Minibinder mutations against a DUF309 domain-containing protein

The binder covers a mostly helical surface of a DUF309 domain-containing protein from Bacillaceae. This surface offers aromatic and aliphatic side chains, a run of glutamates, and several arginines and lysines. The binder is an 81-residue miniprotein with three helices. Every structure and outcome here is a computational prediction, and none comes from an assay.

Target sequence: MYPEEYIQYLVHFHADRDYFECHEVLEEYWKEADPRNKDSVWVGLILFAVSAYHHRRGNFKGAERTLRKSRSILDKVPLQLKELGISAREFTLLISGRLEGIAKGEPYSSPFIPLADHELASLCIRTAESLGLVWGSPSDLSDRMLIHRHSMRDRTDVILERKAAWDARNDTE

Starting binder: MKFADLSPEDRAIVRREGERALARARRRFKDPARYERGFEPGLDHVARALAEGETSIELIDEETLSILFFEMLATNPELDQ

Structure prediction before any mutation:
């Protein structure tokens, strides 16, 4: 059984790309579950999302610093990553590749955390749908990345615009 | 390097957004004490990040301040007691 905050992190990370919310939901959980542990798997996951947040805003130094710290933590906890339904080996490769890209000044592209647990992925898909969001399937990551690569940064803006238009239509029209 | 070394205009922006980030922490956490204790060190952390090019004044807003406060607190456990 996965913590609700972890499910929310995965949904916001892959569906609406709300990396700030990823930080918020896990930070609350980290305080309750593993306070004062700076090498916590939760801190490592938060910093991964924070790196994407910085990168998307063109803050390459912030993106690199936070991702290096994320890597240093997550390298110490591969068994905890496995317990969280993540392929630790593929996640390590993803982090290393992103660090190389950031160092070379490559533009932001939306990452996909490699989920090995099918039940977790199914739960996240249903949760995203209940929020009116569209999840990127782990099995389709490469195809969705190719199709949406240059527009994934803007997808967050589109989601916010659609939500604002929805709220305005329902409240004023 | 320190909050006091920022221009008056930059200090106003950083403090305003820092206060918004602290208010957000108070709303989201049952015990925001570490953010309250970390507020002034956090302003200094932001000033250092600006000076080192790890962020820029155009990127400073409530969300960025919340993130930078978290980054400082998560990597400095002595502030968390």
């Amino acid at each position: 059984m996965y913590p609700e905050e972890y499910i929310q992190y995965l949904v916001h990370f892959h569906a609406d790309r709300d990396y700030f919310e990823c930080h918020e939901v896990l930070e609350e959980y980290w305080k309750e579950a593993d306070p004062r542990n700076k090498d916590s798997v939760w801190v490592g996951l938060i910093l991964f999302a924070v790196s994407a947040y910085h990168h998307r805003r063109g803050n390459f130094k912030g993106a690199e610093r936070t991702l290096r710290k994320s890597r240093s933590i997550l390298d110490k906890v591969p068994l905890q990553l496995k317990e969280l339904g993540i392929s630790a080996r593929e996640f390590t490769l993803l982090i290393s590749g992103r660090l190389e890209g950031i160092a070379k000044g490559e533009p932001y592209s939306s990452p996909f955390i490699p989920l090995a647990d099918h039940e977790l992925a199914s739960l996240c898909i249903r949760t995203a749908e209940s929020l009116g969001l569209v999840w990127g399937s782990p099995s389709d990551l490469s195809d969705r990345m190719l199709i949406h690569r240059h527009s994934m940064r803007d997808r967050t803006d589109v989601i916010l615009e659609r939500k604002a238009a929805w709220d305005a239509r329902n409240d004023t029209e | 390097m320190k909050f006091a070394d920022l221009s008056p205009e930059d200090r106003a922006i950083v403090r305003r957004e820092g206060e918004r980030a602290l208010a957000r922490a108070r709303r989201r956490f049952k015990d925001p004490a570490r953010y309250e204790r970390g507020f002034e060190p956090g302003l200094d952390h932001v000033a250092r990040a600006l000076a080192e090019g790890e962020t820029s004044i155009e990127l400073i807003d409530e969300e960025t301040l919340s993130i930078l406060f978290f980054e400082m607190l998560a990597t400095n456990p002595e502030l968390d007691q």

Each mutant is made from the current lead and compared with it, beginning with the starting binder.

Mutant 1. Binder R28, in helix 1, forms salt bridges with target E21 and E24 and rests against E24. Does R28→K improve affinity? Prediction: No, computed affinity is about steady, and the current lead stays. The lysine pairs with target E24 and E27, hydrogen-bonds to the E24 backbone and touches E28. Either positive side chain seems able to find partners among these glutamates.

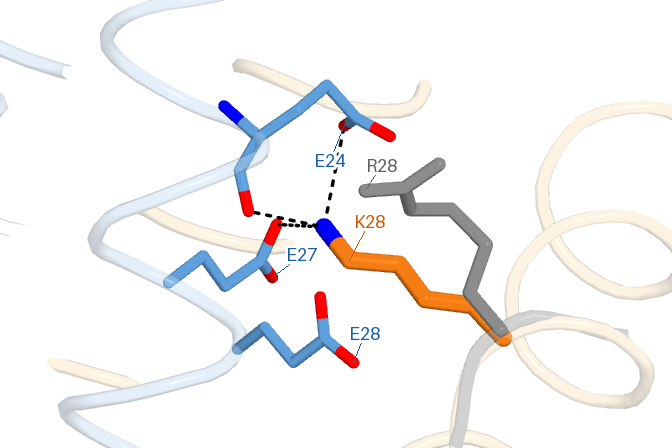
R28→K is shown with the old side chain in gray, the new one in orange, and target E24, E27 and E28 in blue. Throughout, dashed lines are the polar contacts of just the one model drawn; the description keeps to bonds found in a majority of the models.

Mutant 2. Binder E52, in helix 2, hydrogen-bonds through its backbone to target K61. Is E52→A tolerated without loss of affinity? Prediction: Yes, and modelled affinity even improves, so this mutant becomes the current lead. The alanine only grazes target K61, and the contacts do not explain the gain.

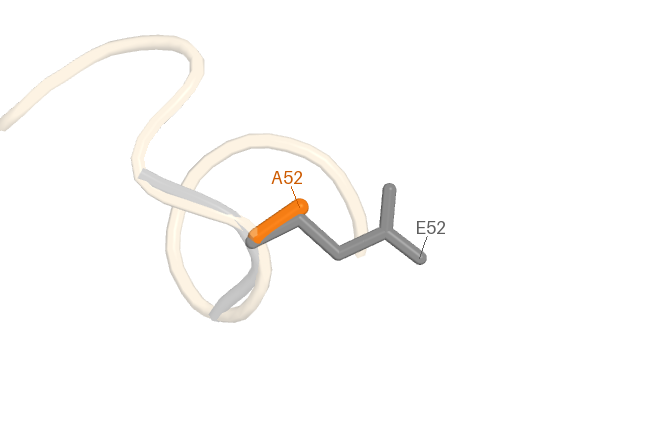
E52→A is shown, with no target residue near enough to draw.

Mutant 3. Binder D61, in the loop before helix 3, forms a salt bridge with target R57. What is the expected binding outcome of D61→A? Prediction: Probably diminished binding, so D61 stays. The alanine has no lasting target contact, and the hydrogen bonds from binder E63 to target Y53 and from binder T64 to target R57 also disappear. The aspartate may both complement the arginine's charge and steady the neighbouring polar contacts.

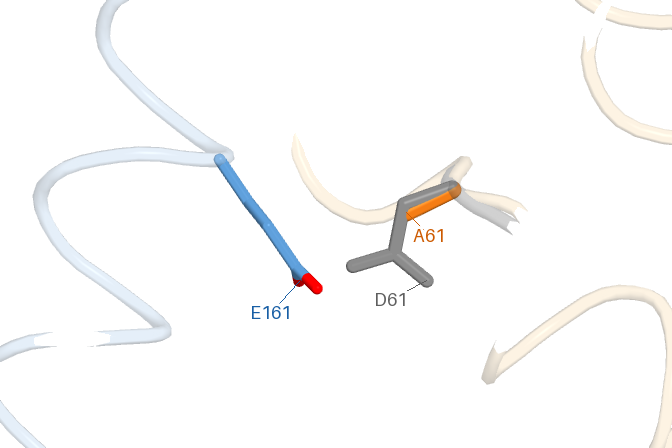
D61→A is shown with target E161.

Mutant 4. In the same binder loop, I57 has no steady target contact, while L59 lies against target R57 and N59. Do I57→V and L59→R together improve affinity? Prediction: No, predicted affinity holds about level, and neither is kept. The valine also lacks a partner, while the arginine still touches target N59 and hydrogen-bonds to the backbone of target G58. That bond may offset the lost packing against target R57.

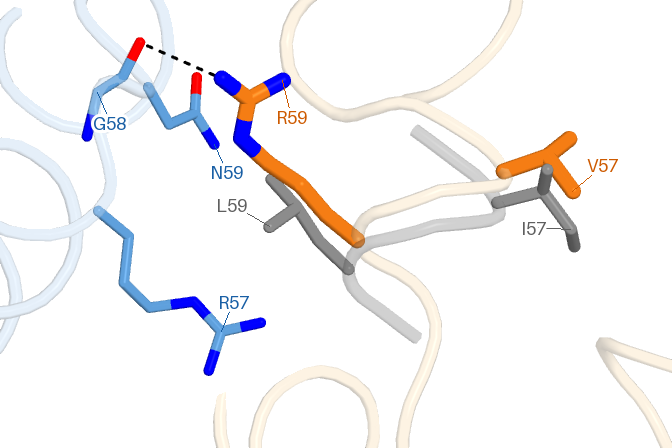
I57→V and L59→R are shown with target R57, G58 and N59.

Mutant 5. Binder R28 pairs with target E21 and E24. Binder E63, in helix 3, touches target F20, hydrogen-bonds to Y53 and forms a salt bridge with R149. Are R28→G and E63→S tolerated without loss of affinity? Prediction: No, computed affinity falls, and both are set aside. The glycine makes no stable contact and the serine keeps only target F20. New hydrogen bonds from binder L59 and T64 apparently fail to make up for the missing salt bridges. Glycine may also loosen helix 1, but the loss cannot be assigned to either mutation alone.

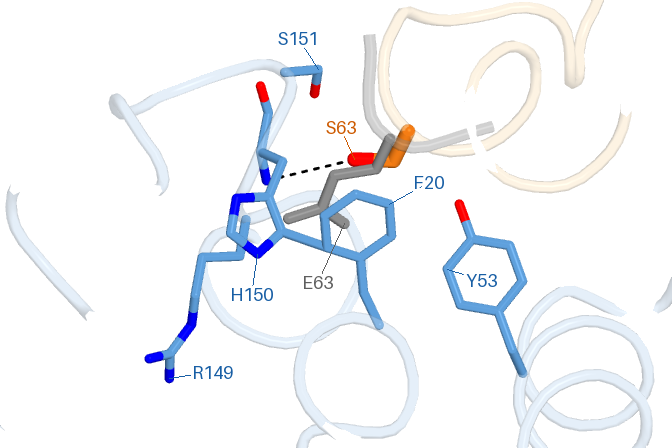
E63→S is shown with target F20, Y53, R149, H150 and S151.

Mutant 6. Binder E9, in helix 1, has no regular target partner, and binder D80, in the C-terminal tail, just brushes target P35. What is the expected binding outcome of E9→A with D80→K? Prediction: Probably unchanged binding, and the current lead stands. The alanine makes no steady contact, while the lysine leans on target W30. Neither original side chain does much at the interface in this lead, which may explain the tolerance.

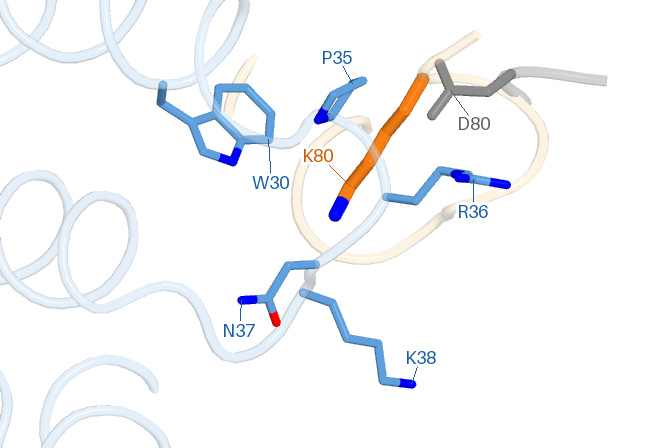
D80→K is shown with target W30, P35, R36, N37 and K38.

Mutant 7. In helix 3, binder E71 hydrogen-bonds to target H54, pairs with R65 and touches T66. Binder A74, a turn further on, scarcely reaches target W30, K38 and V43. Do E71→M and A74→L improve affinity? Prediction: Yes, modelled affinity improves, and both enter the current lead. The methionine settles against target L47 and T66, and the leucine against target W30, V43 and L47. Binder D80 also gains a salt bridge with target K38, while binder F70 loses touch with target L47. Fuller coverage of this hydrophobic patch plausibly outweighs the lost polar bonds, though the credit belongs to the pair.

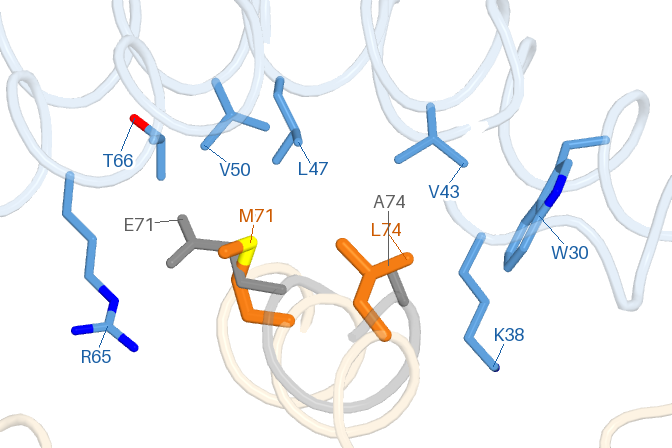
E71→M and A74→L are shown with target W30, K38, V43, L47, V50, R65 and T66.

Mutant 8. Binder R48, in helix 2, makes no sustained contact with the target. Is R48→A tolerated without loss of affinity? Prediction: Yes, with computed affinity essentially unchanged, though it is not carried forward. The alanine makes no sustained contact either, so this position probably contributes little to the interface.

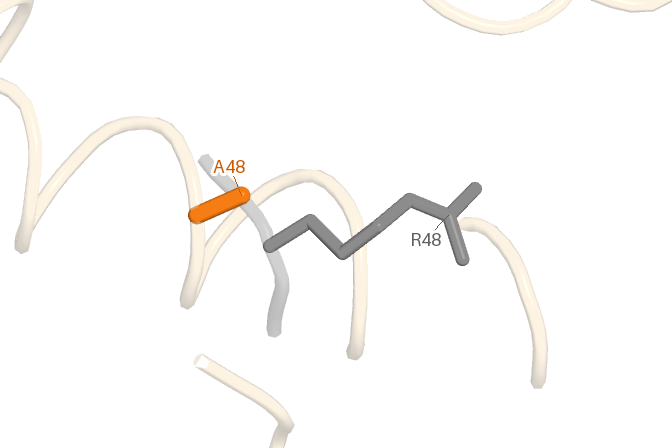
R48→A is shown, with no target residue close enough to appear.

Mutant 9. Binder T75, in helix 3, has no steady partner on the target. What is the expected binding outcome of T75→E? Prediction: Probably improved binding, and the mutant becomes the current lead. The glutamate forms a salt bridge with target R65, which lost a partner when binder E71 became methionine. Restoring a negative charge there while keeping the hydrophobic packing is a likely source of the gain. Elsewhere, binder R34 picks up a salt bridge with target E27, although it also sits near the like charge of target K31.

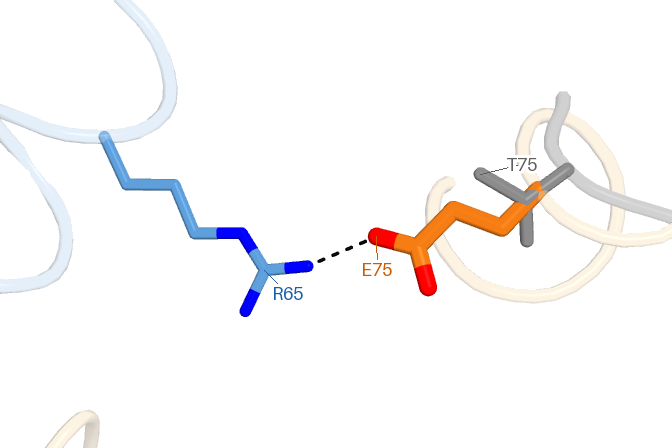
T75→E is shown with target R65.

Mutant 10. Binder E75 now pairs with target R65 from helix 3. Does E75→D improve affinity? Prediction: No, predicted affinity is about steady, so E75 remains. The shorter aspartate makes the same salt bridge, suggesting that charge matters more here than exact reach.

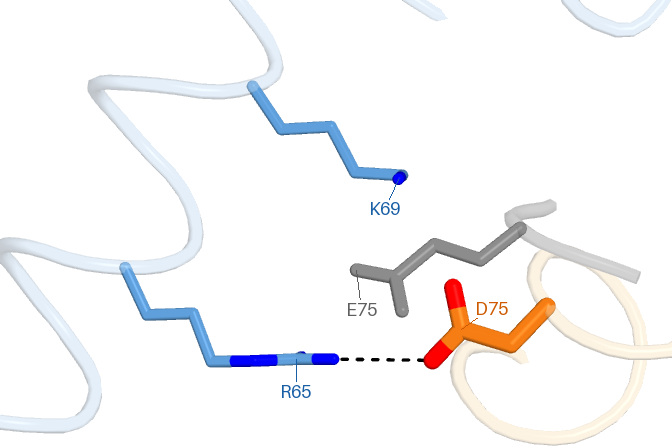
E75→D is shown with target R65 and K69.

Mutant 11. Binder F29, in the loop after helix 1, lies against target E27 and E28, while binder D80 now forms salt bridges with target K31 and K38. Are F29→H and D80→T tolerated without loss of affinity? Prediction: No, modelled affinity drops, and neither is kept. The histidine only skims target E27, E28 and K31, and the threonine hardly reaches target R36. Binder R24, Y35 and L74 also lose some packing. Looser packing, lost salt bridges or both could be responsible. Mutant 6 does not settle the matter, because it replaced D80 before those bridges had formed.

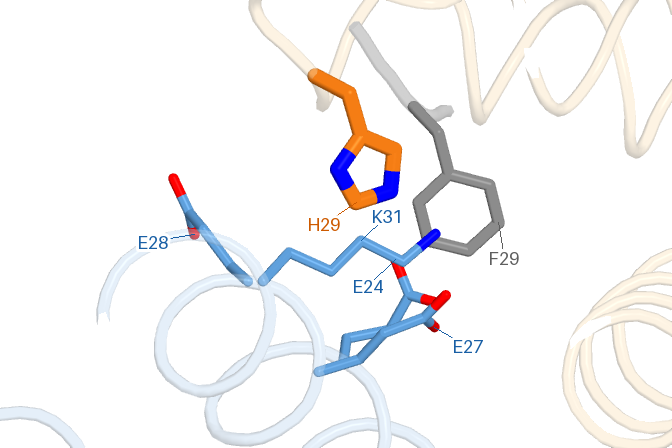
F29→H is shown with target E24, E27, E28 and K31.

Mutant 12. Binder loop residue L59 rests on target R57 and N59. What is the expected binding outcome of L59→Q? Prediction: Probably unchanged binding, and the leucine stays. The glutamine hydrogen-bonds with target R57 and N59, and binder R20 gains a salt bridge with target D154, but binder T64 loses its bond to target R57. This looks like an even trade at a site that accepts either packing or hydrogen bonding.

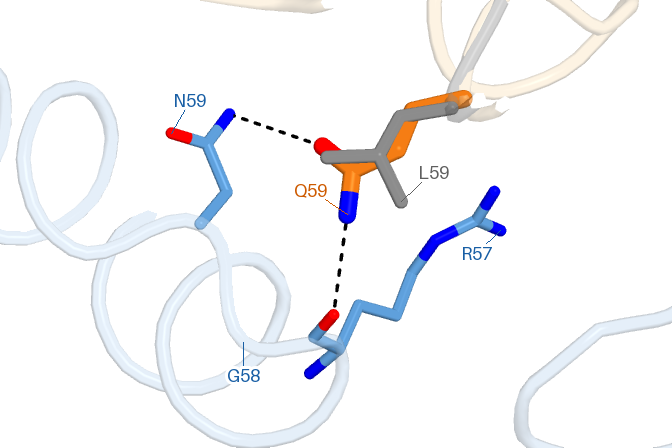
L59→Q is shown with target R57, G58 and N59.

Mutant 13. Binder L79, in the tail, has no persistent target contact. Does L79→D improve affinity? Prediction: No, computed affinity drops, and L79 is retained. The aspartate finds no partner either. Further away, binder R34 loses its salt bridge with target E27 and its packing against K31, and binder R24 no longer rests on target E24. Contacts at the mutated position do not explain the loss, although the leucine might help hold the binder's own structure in place.

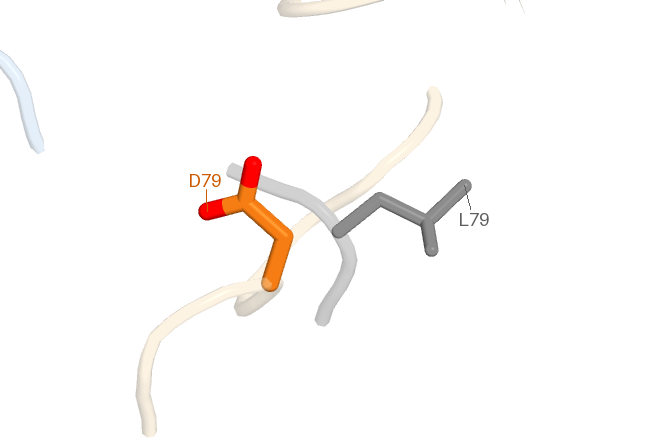
L79→D is shown, with no target residue within drawing distance.

Mutant 14. In helix 3, binder E62 forms a salt bridge with target R153, and binder F70 nestles among target H23, E27, W30 and I46. Are E62→K and F70→R tolerated without loss of affinity? Prediction: No, predicted affinity falls sharply, and the current lead stays. The lysine has no stable partner. The arginine touches target H23 and pairs with E27 but gives up W30 and I46, and binder E63, M71 and L74 lose some packing too. Reversing a paired charge and placing a charge against a hydrophobic patch are both plausible costs, and this mutant cannot separate them.

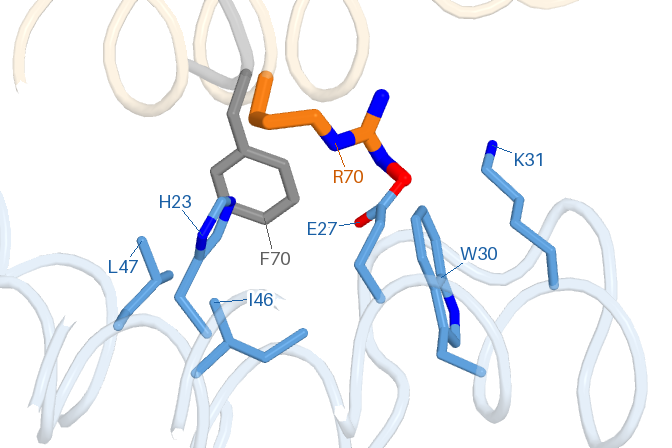
F70→R is shown with target H23, E27, W30, K31, I46 and L47.

Mutant 15. Binder K30, in the loop after helix 1, forms a salt bridge with target E32. What is the expected binding outcome of K30→R? Prediction: Probably unchanged binding, so K30 remains. The arginine keeps the same bridge, and either positive side chain appears to serve.

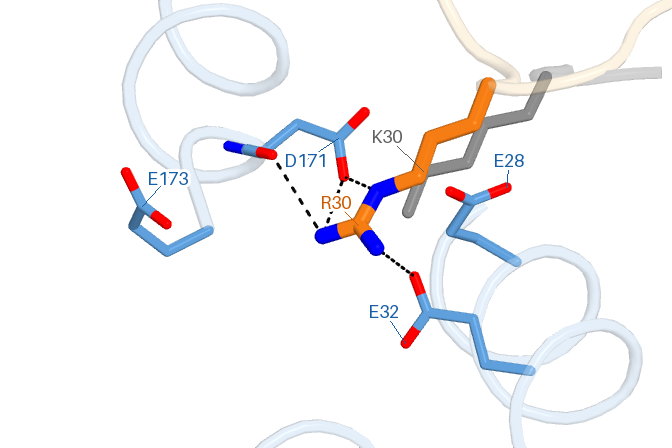
K30→R is shown with target E28, E32, D171 and E173.

Mutant 16. Binder G18, in helix 1, has no steady target contact, while binder F29 lies against target E27 and E28. Do G18→A and F29→R improve affinity? Prediction: No, modelled affinity is about the same, and neither is adopted. The alanine gains no partner. The arginine forms salt bridges with target E24, E27 and E28 and hydrogen-bonds to the E24 backbone, while binder R28 and Y35 lose some packing. Charge pairing may stand in for the aromatic ring's contacts, a compensation that the histidine in mutant 11 lacks.

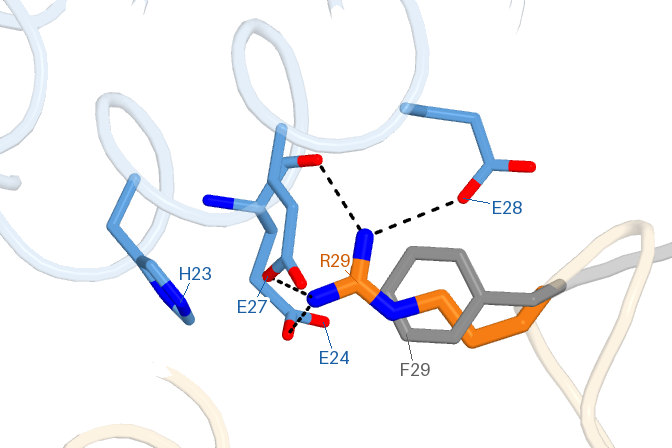
F29→R is shown with target H23, E24, E27 and E28.

The best design overall is mutant 9, which carries E52→A, E71→M, A74→L and T75→E. Its predicted binding is far better than that of the starting binder, and its interface is modelled with confidence.

Final binder: MKFADLSPEDRAIVRREGERALARARRRFKDPARYERGFEPGLDHVARALAAGETSIELIDEETLSILFFMMLLENPELDQ

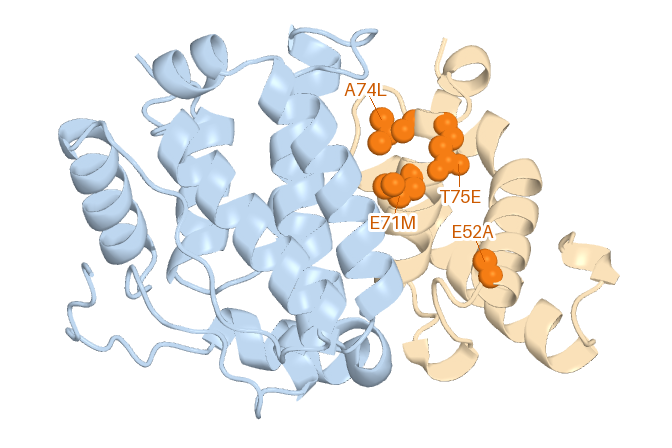
The whole final complex is shown with the target in pale blue, the binder in pale orange, and side chains that differ from the start as orange spheres.

Against this target, the predictions favor a binder helix with a broad hydrophobic face. Binder I67 covers target F20, V50 and Y53, while binder F70, M71 and L74 together cover target W30, V43, I46 and L47. Around that face they favor matched charges. Acidic side chains at binder positions 61, 62, 63 and 75 meet target R57, R153, R149 and R65 respectively, with the clearest support at 61 and 75, and either acid serves at 75. Basic side chains at binder positions 24, 28, 30 and 34 meet the target's glutamates, with lysine and arginine about equal at 28 and 30. Alanine is favored over glutamate at binder position 52, for no evident reason, and position 59 accepts leucine, glutamine or arginine.

The predictions disfavor removing the charge of binder D61 or putting aspartate in place of binder L79, even though that leucine has no steady target contact. They also disfavor the paired mutations that strip salt bridges or packing from binder positions 28 and 63, from 29 and 80, and above all from 62 and 70.